# A nanobody loop against a FeoC-like transcriptional regulator

A surface that mixes charged and nonpolar groups poses a double problem: a binder must cover the greasy parts closely without stranding polar groups that lose their water. Such a site, largely helical, lies on the FeoC-like transcriptional regulator from Azovibrio restrictus, and the binder here is a nanobody (VHH). All structures are modelled rather than measured, so every effect on binding is a prediction.

Target sequence: MTPSELRTYLRQRGQASLVDLVARFDTDPEVVRDVLGYWQRKGRIQEAAAGCGKTCSNCNNGPVVFYQWQE

Starting nanobody: DVQLVESGGGLVNPGGSLRLSCAASGRTLSDYATGWFRQAPGKEREFVVAINKGGRTGDAVSLEGRFTISRDNAKNTVYLQINSLRPEDTAVYYCASSGLRYYVGPLEADFVDYWGQGTLVTVSS

Predicted structure:
């Protein structure tokens, strides 16, 4: 997965979580976090709404963070 | 102030080998992805090989494994071993340091933070 491929996917998808990205690209989560961090430092990716909604009675692993591309 | 200084370029015969060095100051290379690019006359700069913070490496598939990167953390230096040299390997070779740490794969030039000045490798025909 390249930084450009991550950009293209987020622009098309709107937003995605870390789990979504790992599954989509079949890539080590550490690498995905590294690329997300790179784009975040450039101001081109922001964390979207996070949280375990009312449809989840237990937030076992904490809130789910979604990432979105900033145009 | 980050500086990358390449050395080891020169004229070599086809089939020969060469080892390039890239010494860094102002940045600890073992904390980032570091790699090599090359630019042949009249061509765009192209990715050759990189090594990440964890020591994993990735090279350009077209190079058929002839290019090997290594890192000496004590000297803050990365090396490029080039084997079975061919005339088409003639290029200026650039050291590159990225803000990415664990990324493994073809590193795009737009994601390089610091470039070296380049060292010329010429393979006689």

Numbering is sequential along each chain and follows no antibody scheme. The target residues discussed lie between Thr2 and Lys42, and all higher numbers belong to the binder.

The starting design meets the target through its third hypervariable loop, CDR3. The backbone of binder residues 101 to 103 hydrogen-bonds to the target's Asp34, while Leu100 and Phe111 lie against the target's Tyr38 and its neighbors. Each trial makes an edit to the incumbent, the best design so far, and is judged against it.

## The backbone along Asp34

Trial 1 makes the edit p.Arg101Lys, and predicted binding is essentially unchanged. The binder's Arg101 reaches the target's Asp34 through a backbone hydrogen bond, which lysine could in principle also supply. The variant's pose is too uncertain to confirm this, and arginine stays.

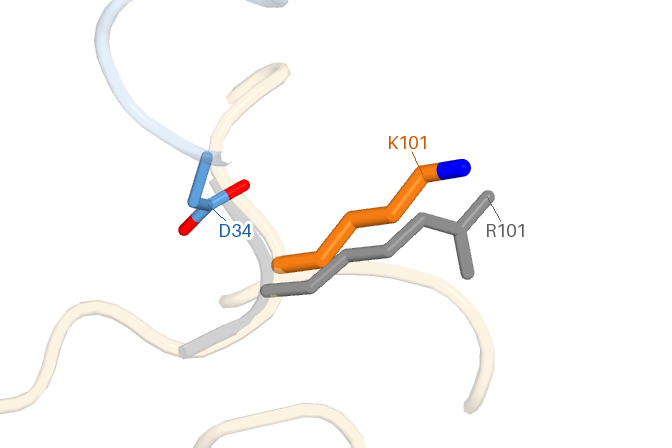
The edit p.Arg101Lys beside target Asp34, with the old side chain in gray, the new one in orange and target residues in blue. Here and below, any dashes link polar atoms that lie close in one sampled model; the text counts only contacts that most of the models share.

With p.Arg101Ile in trial 2, the modelled interaction again holds level. Isoleucine keeps the backbone bond to Asp34 despite being branched and uncharged. This suggests that the position contributes through its main chain, and that a positive charge near an acid is not automatically useful. The incumbent stands.

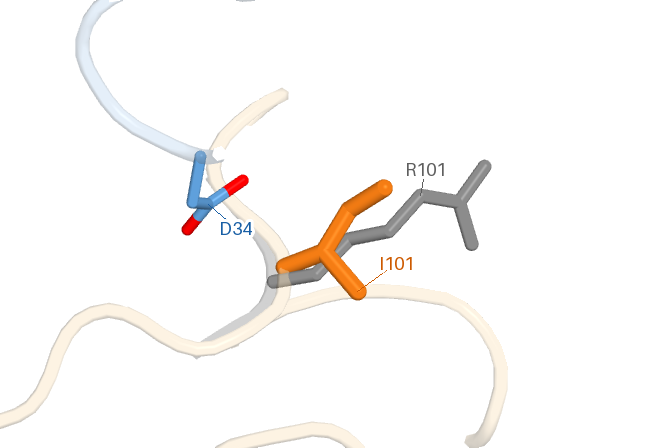
The edit p.Arg101Ile, shown with target Asp34.

Trial 3 introduces p.Tyr102Asp, which the calculation neither favors nor disfavors. The binder's Tyr102 rests against the target's Glu30 and Asp34 and makes a backbone hydrogen bond to the latter. An added acid might be expected to repel both, yet no penalty appears. No reliable pose is available to explain this tolerance, and tyrosine is retained.

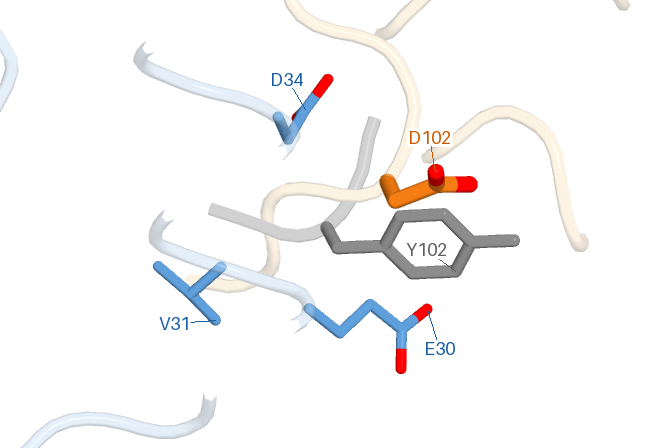
The edit p.Tyr102Asp, with target Glu30, Val31 and Asp34.

## The amino terminus and the surroundings of Tyr38

In trial 4, p.Glu108Val is predicted to bind worse. The binder's Glu108 hydrogen-bonds to Ser4, near the target's amino terminus, and a valine side chain has no polar atom with which to do so. Losing that bond is a plausible cause, although the variant's placement is uncertain. Glutamate stays.

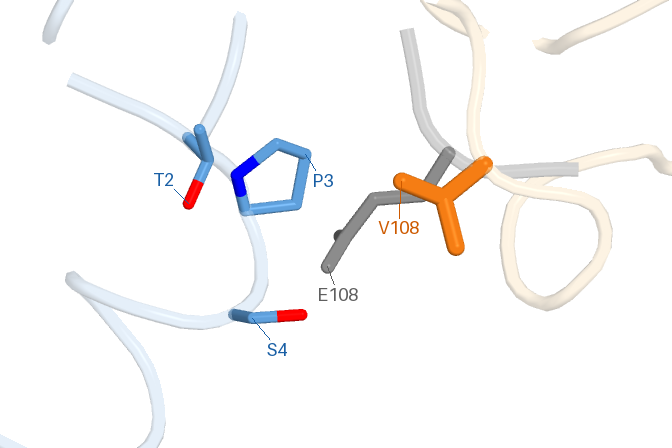
The edit p.Glu108Val near target Thr2, Pro3 and Ser4.

Trial 5 tests p.Gly99Asp, and the modelled interaction gets stronger. Glycine at this CDR3 position offers only a backbone hydrogen bond to the target's Arg41. Aspartate preserves it, settles against Tyr38 and forms a salt bridge with Lys42. The gain probably comes from placing a short acidic side chain beside a basic stretch of helix without disturbing the backbone contact. Asp99 enters the incumbent.

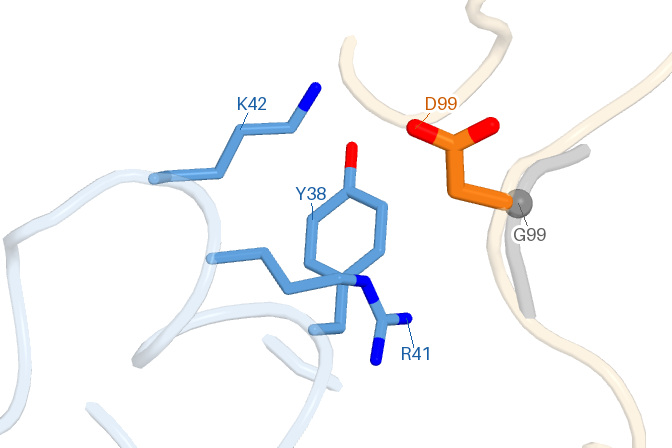
The edit p.Gly99Asp, with target Tyr38, Arg41 and Lys42.

The edit in trial 6, p.Leu100His, makes the nanobody far less likely to bind, by the model. The binder's Leu100 nestles against the target's Asp34, Val35 and Tyr38, which span about one helical turn. Histidine is flat and polar, and presumably suits this largely nonpolar patch poorly, though the model cannot place the variant with confidence. Leucine remains.

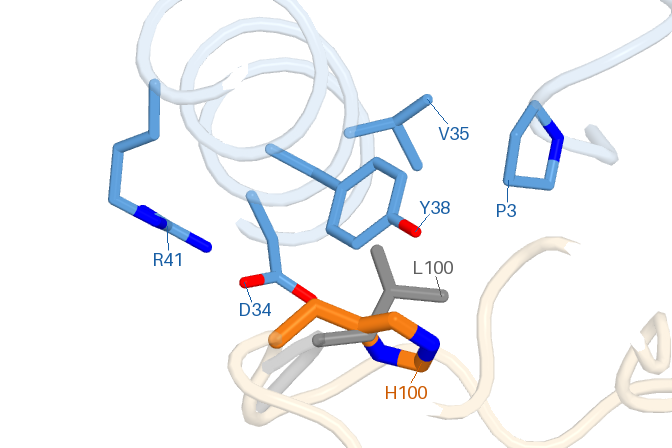
The edit p.Leu100His among target Pro3, Asp34, Val35, Tyr38 and Arg41.

Trial 7 brings p.Asp110Glu, which is favored by the calculation. The binder's Asp110 only grazes the target's Tyr38, whereas glutamate forms a salt bridge with the target's Arg7. Since the charge is the same, the likely difference is reach: an extra methylene group carries the carboxylate to a partner. Glu110 is carried forward alongside Asp99.

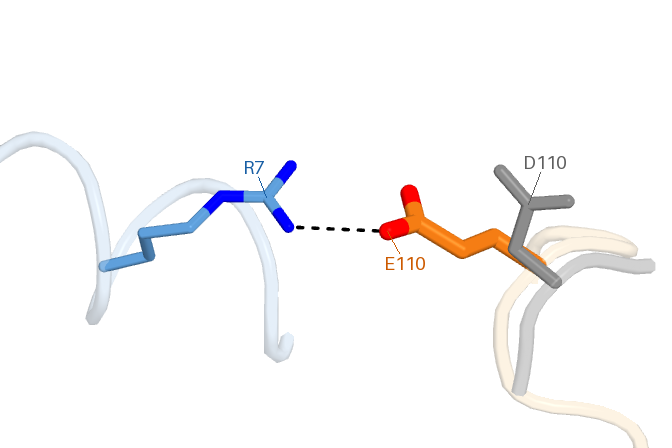
The edit p.Asp110Glu, shown with target Arg7.

In trial 8, p.Leu100Ile weakens the modelled interaction. Isoleucine still touches the target's Tyr38 and picks up Pro3, but it gives up leucine's contacts with Asp34 and Val35. The two residues are isomers of similar hydrophobicity, so shape is the probable cause: branching nearer the backbone directs the bulk elsewhere. The incumbent keeps Leu100.

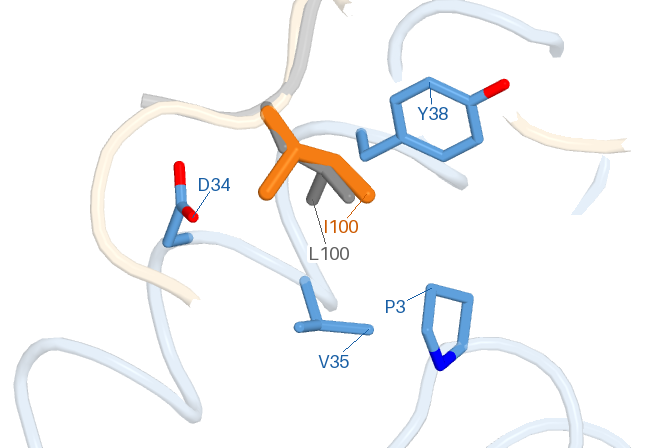
The edit p.Leu100Ile, with target Pro3, Asp34, Val35 and Tyr38.

## The helical face from Glu30 to Lys42, and the Ser4 edge

Trial 9 makes p.Tyr102Leu, and the variant is predicted to bind about as well as the incumbent. Leucine lies against the target's Glu30 and Asp34 just as tyrosine does, and the backbone bond to Asp34 persists. Neither the aromatic ring nor its hydroxyl appears necessary here. The edit is not adopted.

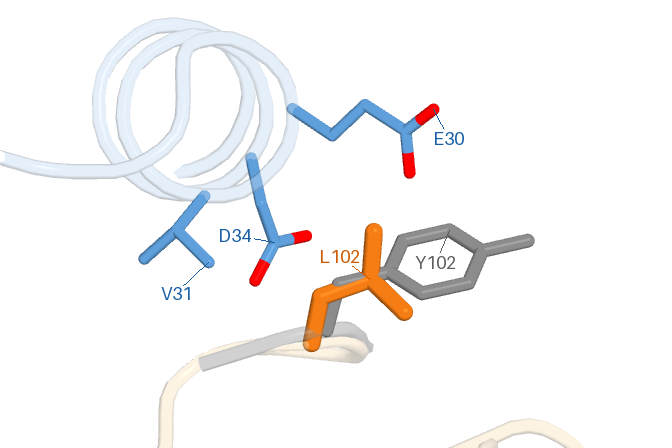
The edit p.Tyr102Leu beside target Glu30, Val31 and Asp34.

The charge reversal p.Glu108Lys, in trial 10, is disfavored by the calculation. The hydrogen bond to the target's Ser4 disappears, and the lysine brings a positive charge close to the target's Arg7. Repulsion may contribute, but neutral valine is also disfavored here, so the simpler shared explanation is loss of the carboxylate and its hydrogen bonding. Glu108 is kept.

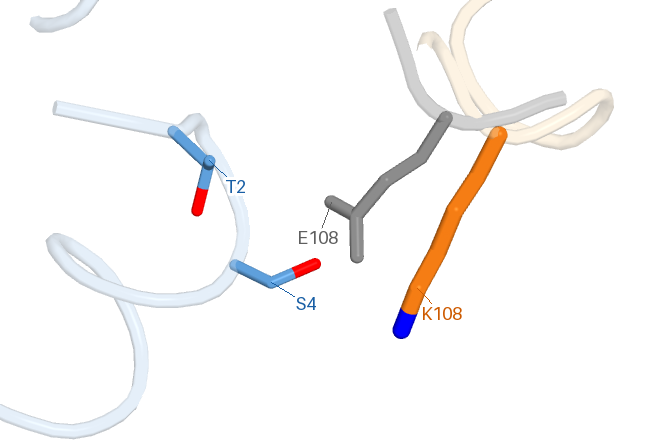
The edit p.Glu108Lys near target Thr2 and Ser4.

With p.Leu100Ala in trial 11, the design is predicted to bind far worse. A methyl group can hardly cover the surface that leucine occupies across the target's Asp34, Val35 and Tyr38, although no dependable pose emerges to show the gap. Taken with histidine and isoleucine, the result suggests that this position needs nonpolar bulk of a particular shape. Leucine again stays.

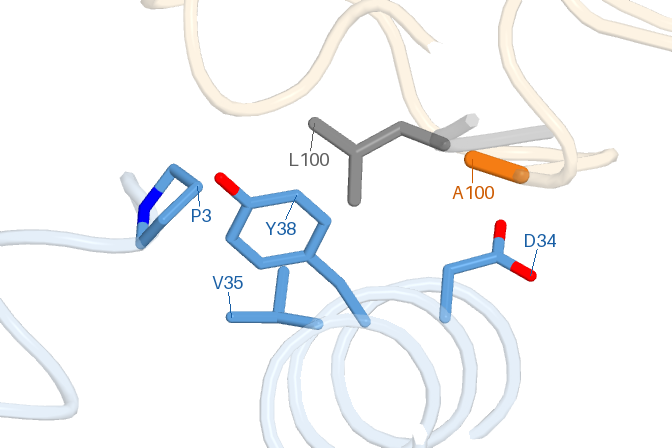
The edit p.Leu100Ala among target Pro3, Asp34, Val35 and Tyr38.

Trial 12 introduces p.Asp99Gln, and the nanobody is less likely to bind, by the model. Glutamine keeps the contact with the target's Tyr38 and the backbone bond to Arg41, and even adds a further hydrogen bond to Arg41. What it loses is the salt bridge with Lys42. Since glycine also lacks that bridge and also trails aspartate, the charge pair seems to be the valuable feature. Asp99 remains.

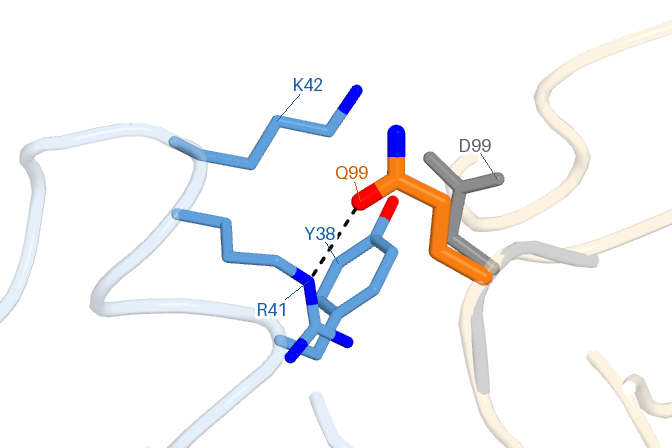
The edit p.Asp99Gln, with target Tyr38, Arg41 and Lys42.

In trial 13, p.Tyr102Val is predicted to bind better. Valine lies against the target's Glu30 and Asp34 and retains the backbone bond to Asp34, as tyrosine and leucine do, so these contacts do not explain the gain. One possibility is that valine, alone among the residues tried here in branching at the beta carbon, steadies the loop backbone in a suitable conformation. Val102 joins the incumbent.

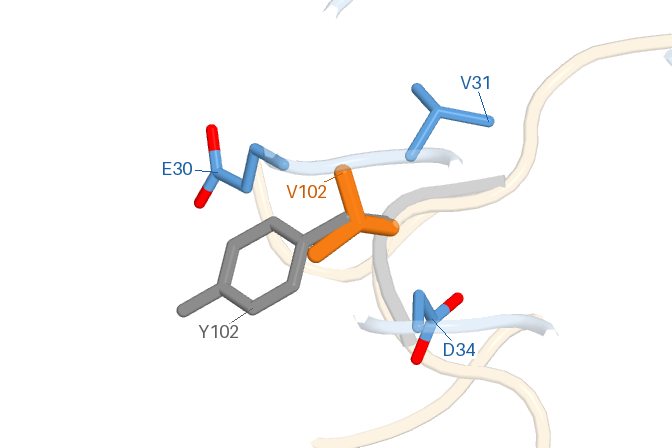
The edit p.Tyr102Val beside target Glu30, Val31 and Asp34.

## CDR2 and the CDR3 contact surface

Trial 14 moves to the binder's CDR2 with p.Gly54Leu, and the modelled interaction is about as strong as before. Neither glycine nor leucine makes lasting contact with the target, so the added nonpolar surface has no evident partner. Elsewhere, the binder's Val102 loses its contact with the target's Glu30, at no apparent cost. Glycine is retained.

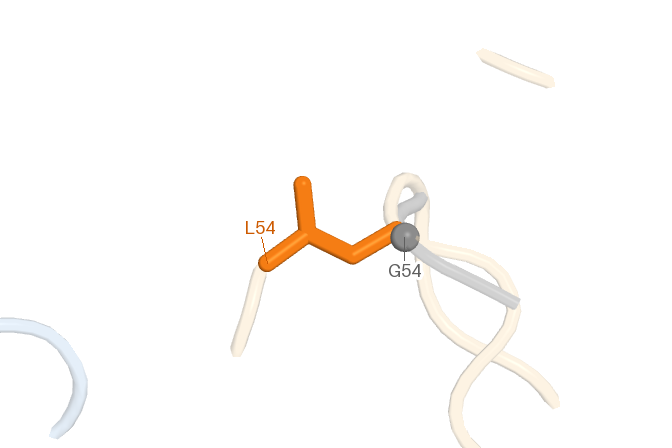
The edit p.Gly54Leu, with no target residue near enough to be drawn.

Trial 15 makes p.Phe111Val in CDR3, and the design is more likely to bind, by the model. In the incumbent, phenylalanine lies against the target's Pro3, Ser4, Tyr38 and Trp39. Valine gives up Ser4, keeps the others and adds a backbone hydrogen bond to Tyr38.

The change also reaches other binder residues. Tyr103 gains contact with the target's Val35, and Glu108 gains hydrogen bonds to the target's Thr2 and to the backbone of Ser4. A reasonable inference is that the smaller side chain lets the loop seat more closely while still covering the nonpolar patch. Val111 is carried forward.

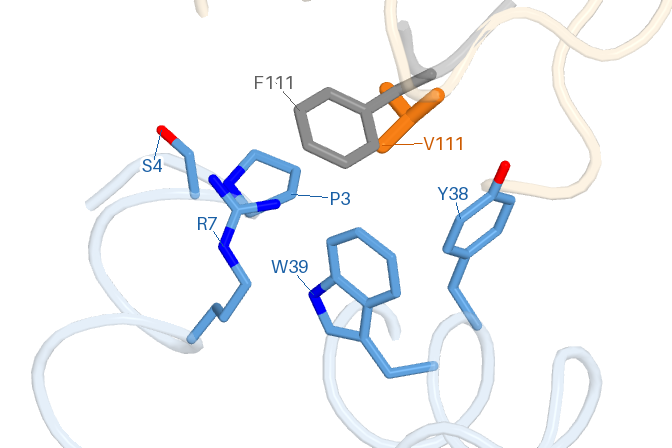
The edit p.Phe111Val, with target Pro3, Ser4, Arg7, Tyr38 and Trp39.

In trial 16, p.Arg101Lys is applied to this newer incumbent and leaves predicted binding much the same. This time the pose is clear enough to show lysine keeping the backbone bond to the target's Asp34, which supports a main-chain role for the position. The binder's Glu110 also comes to rest against the target's Trp39, without evident benefit. Arginine stays.

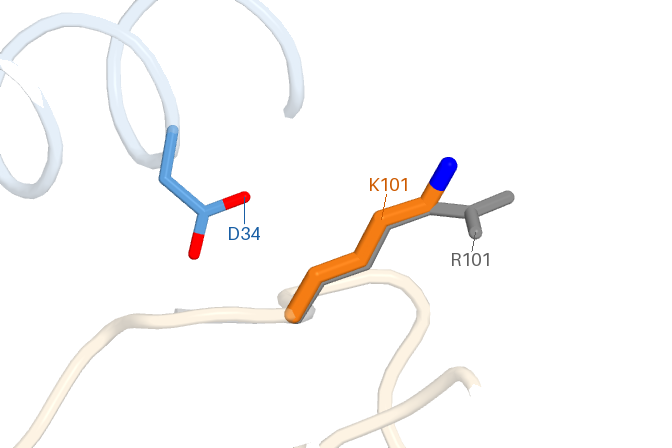
The edit p.Arg101Lys in the Val111 background, shown with target Asp34.

Trial 17 applies p.Gly54Leu to the same incumbent, and the calculation shows no real preference. Position 54 still forms no persistent contact with the target. The contact between the binder's Glu110 and the target's Trp39 appears here too, a reminder that a model can gain a contact without gaining predicted affinity. The edit is not kept.

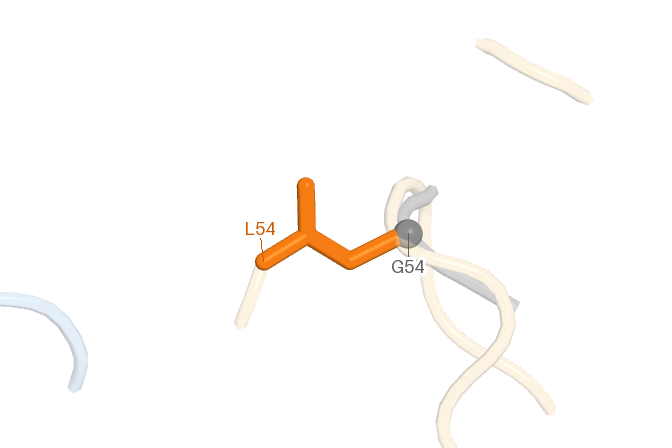
The edit p.Gly54Leu in the Val111 background, with no target residue close enough to show.

## The assembled interface

The best design is the incumbent from trial 15, carrying p.Gly99Asp, p.Tyr102Val, p.Asp110Glu and p.Phe111Val. It is predicted to bind far better than the starting nanobody, and its interface is modelled with confidence.

Final nanobody: DVQLVESGGGLVNPGGSLRLSCAASGRTLSDYATGWFRQAPGKEREFVVAINKGGRTGDAVSLEGRFTISRDNAKNTVYLQINSLRPEDTAVYYCASSDLRVYVGPLEAEVVDYWGQGTLVTVSS

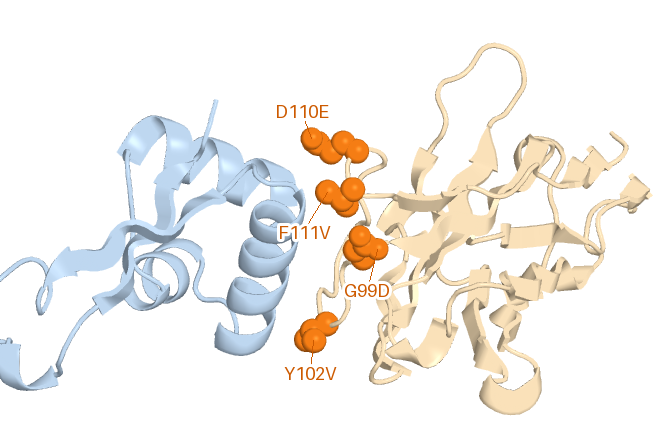
The whole final complex, with the target in pale blue, the binder in pale orange and the side chains that differ from the start as orange spheres.

The predictions favor a CDR3 with a closely fitted nonpolar center. Leucine at binder position 100 covers the target's Asp34, Val35 and Tyr38, and compact valine at 111 meets Pro3, Tyr38 and Trp39. Beside them, the backbone of positions 101 to 103 hydrogen-bonds to Asp34. Position 101 accepts arginine, lysine or isoleucine, while 102 tolerates several residues and does best with valine, which in the final model also touches the target's Val31. The binder's Tyr103, never varied, lies against Thr2, Pro3 and Val35.

Around that center, the calculation favors acids of the right length: aspartate at 99 for the target's Lys42, glutamate at 110 for Arg7, and glutamate at 108 for hydrogen bonds to Thr2 and Ser4. The binder's Asp113, also untested, pairs with Lys42 and hydrogen-bonds to Tyr38. The changes to avoid, by the model, are shrinking, reshaping or adding polarity to Leu100, removing the charge at 99 or 108, and reversing it at 108. Extra bulk brings no predicted gain at position 54, and at 111 the smaller side chain is the favored one.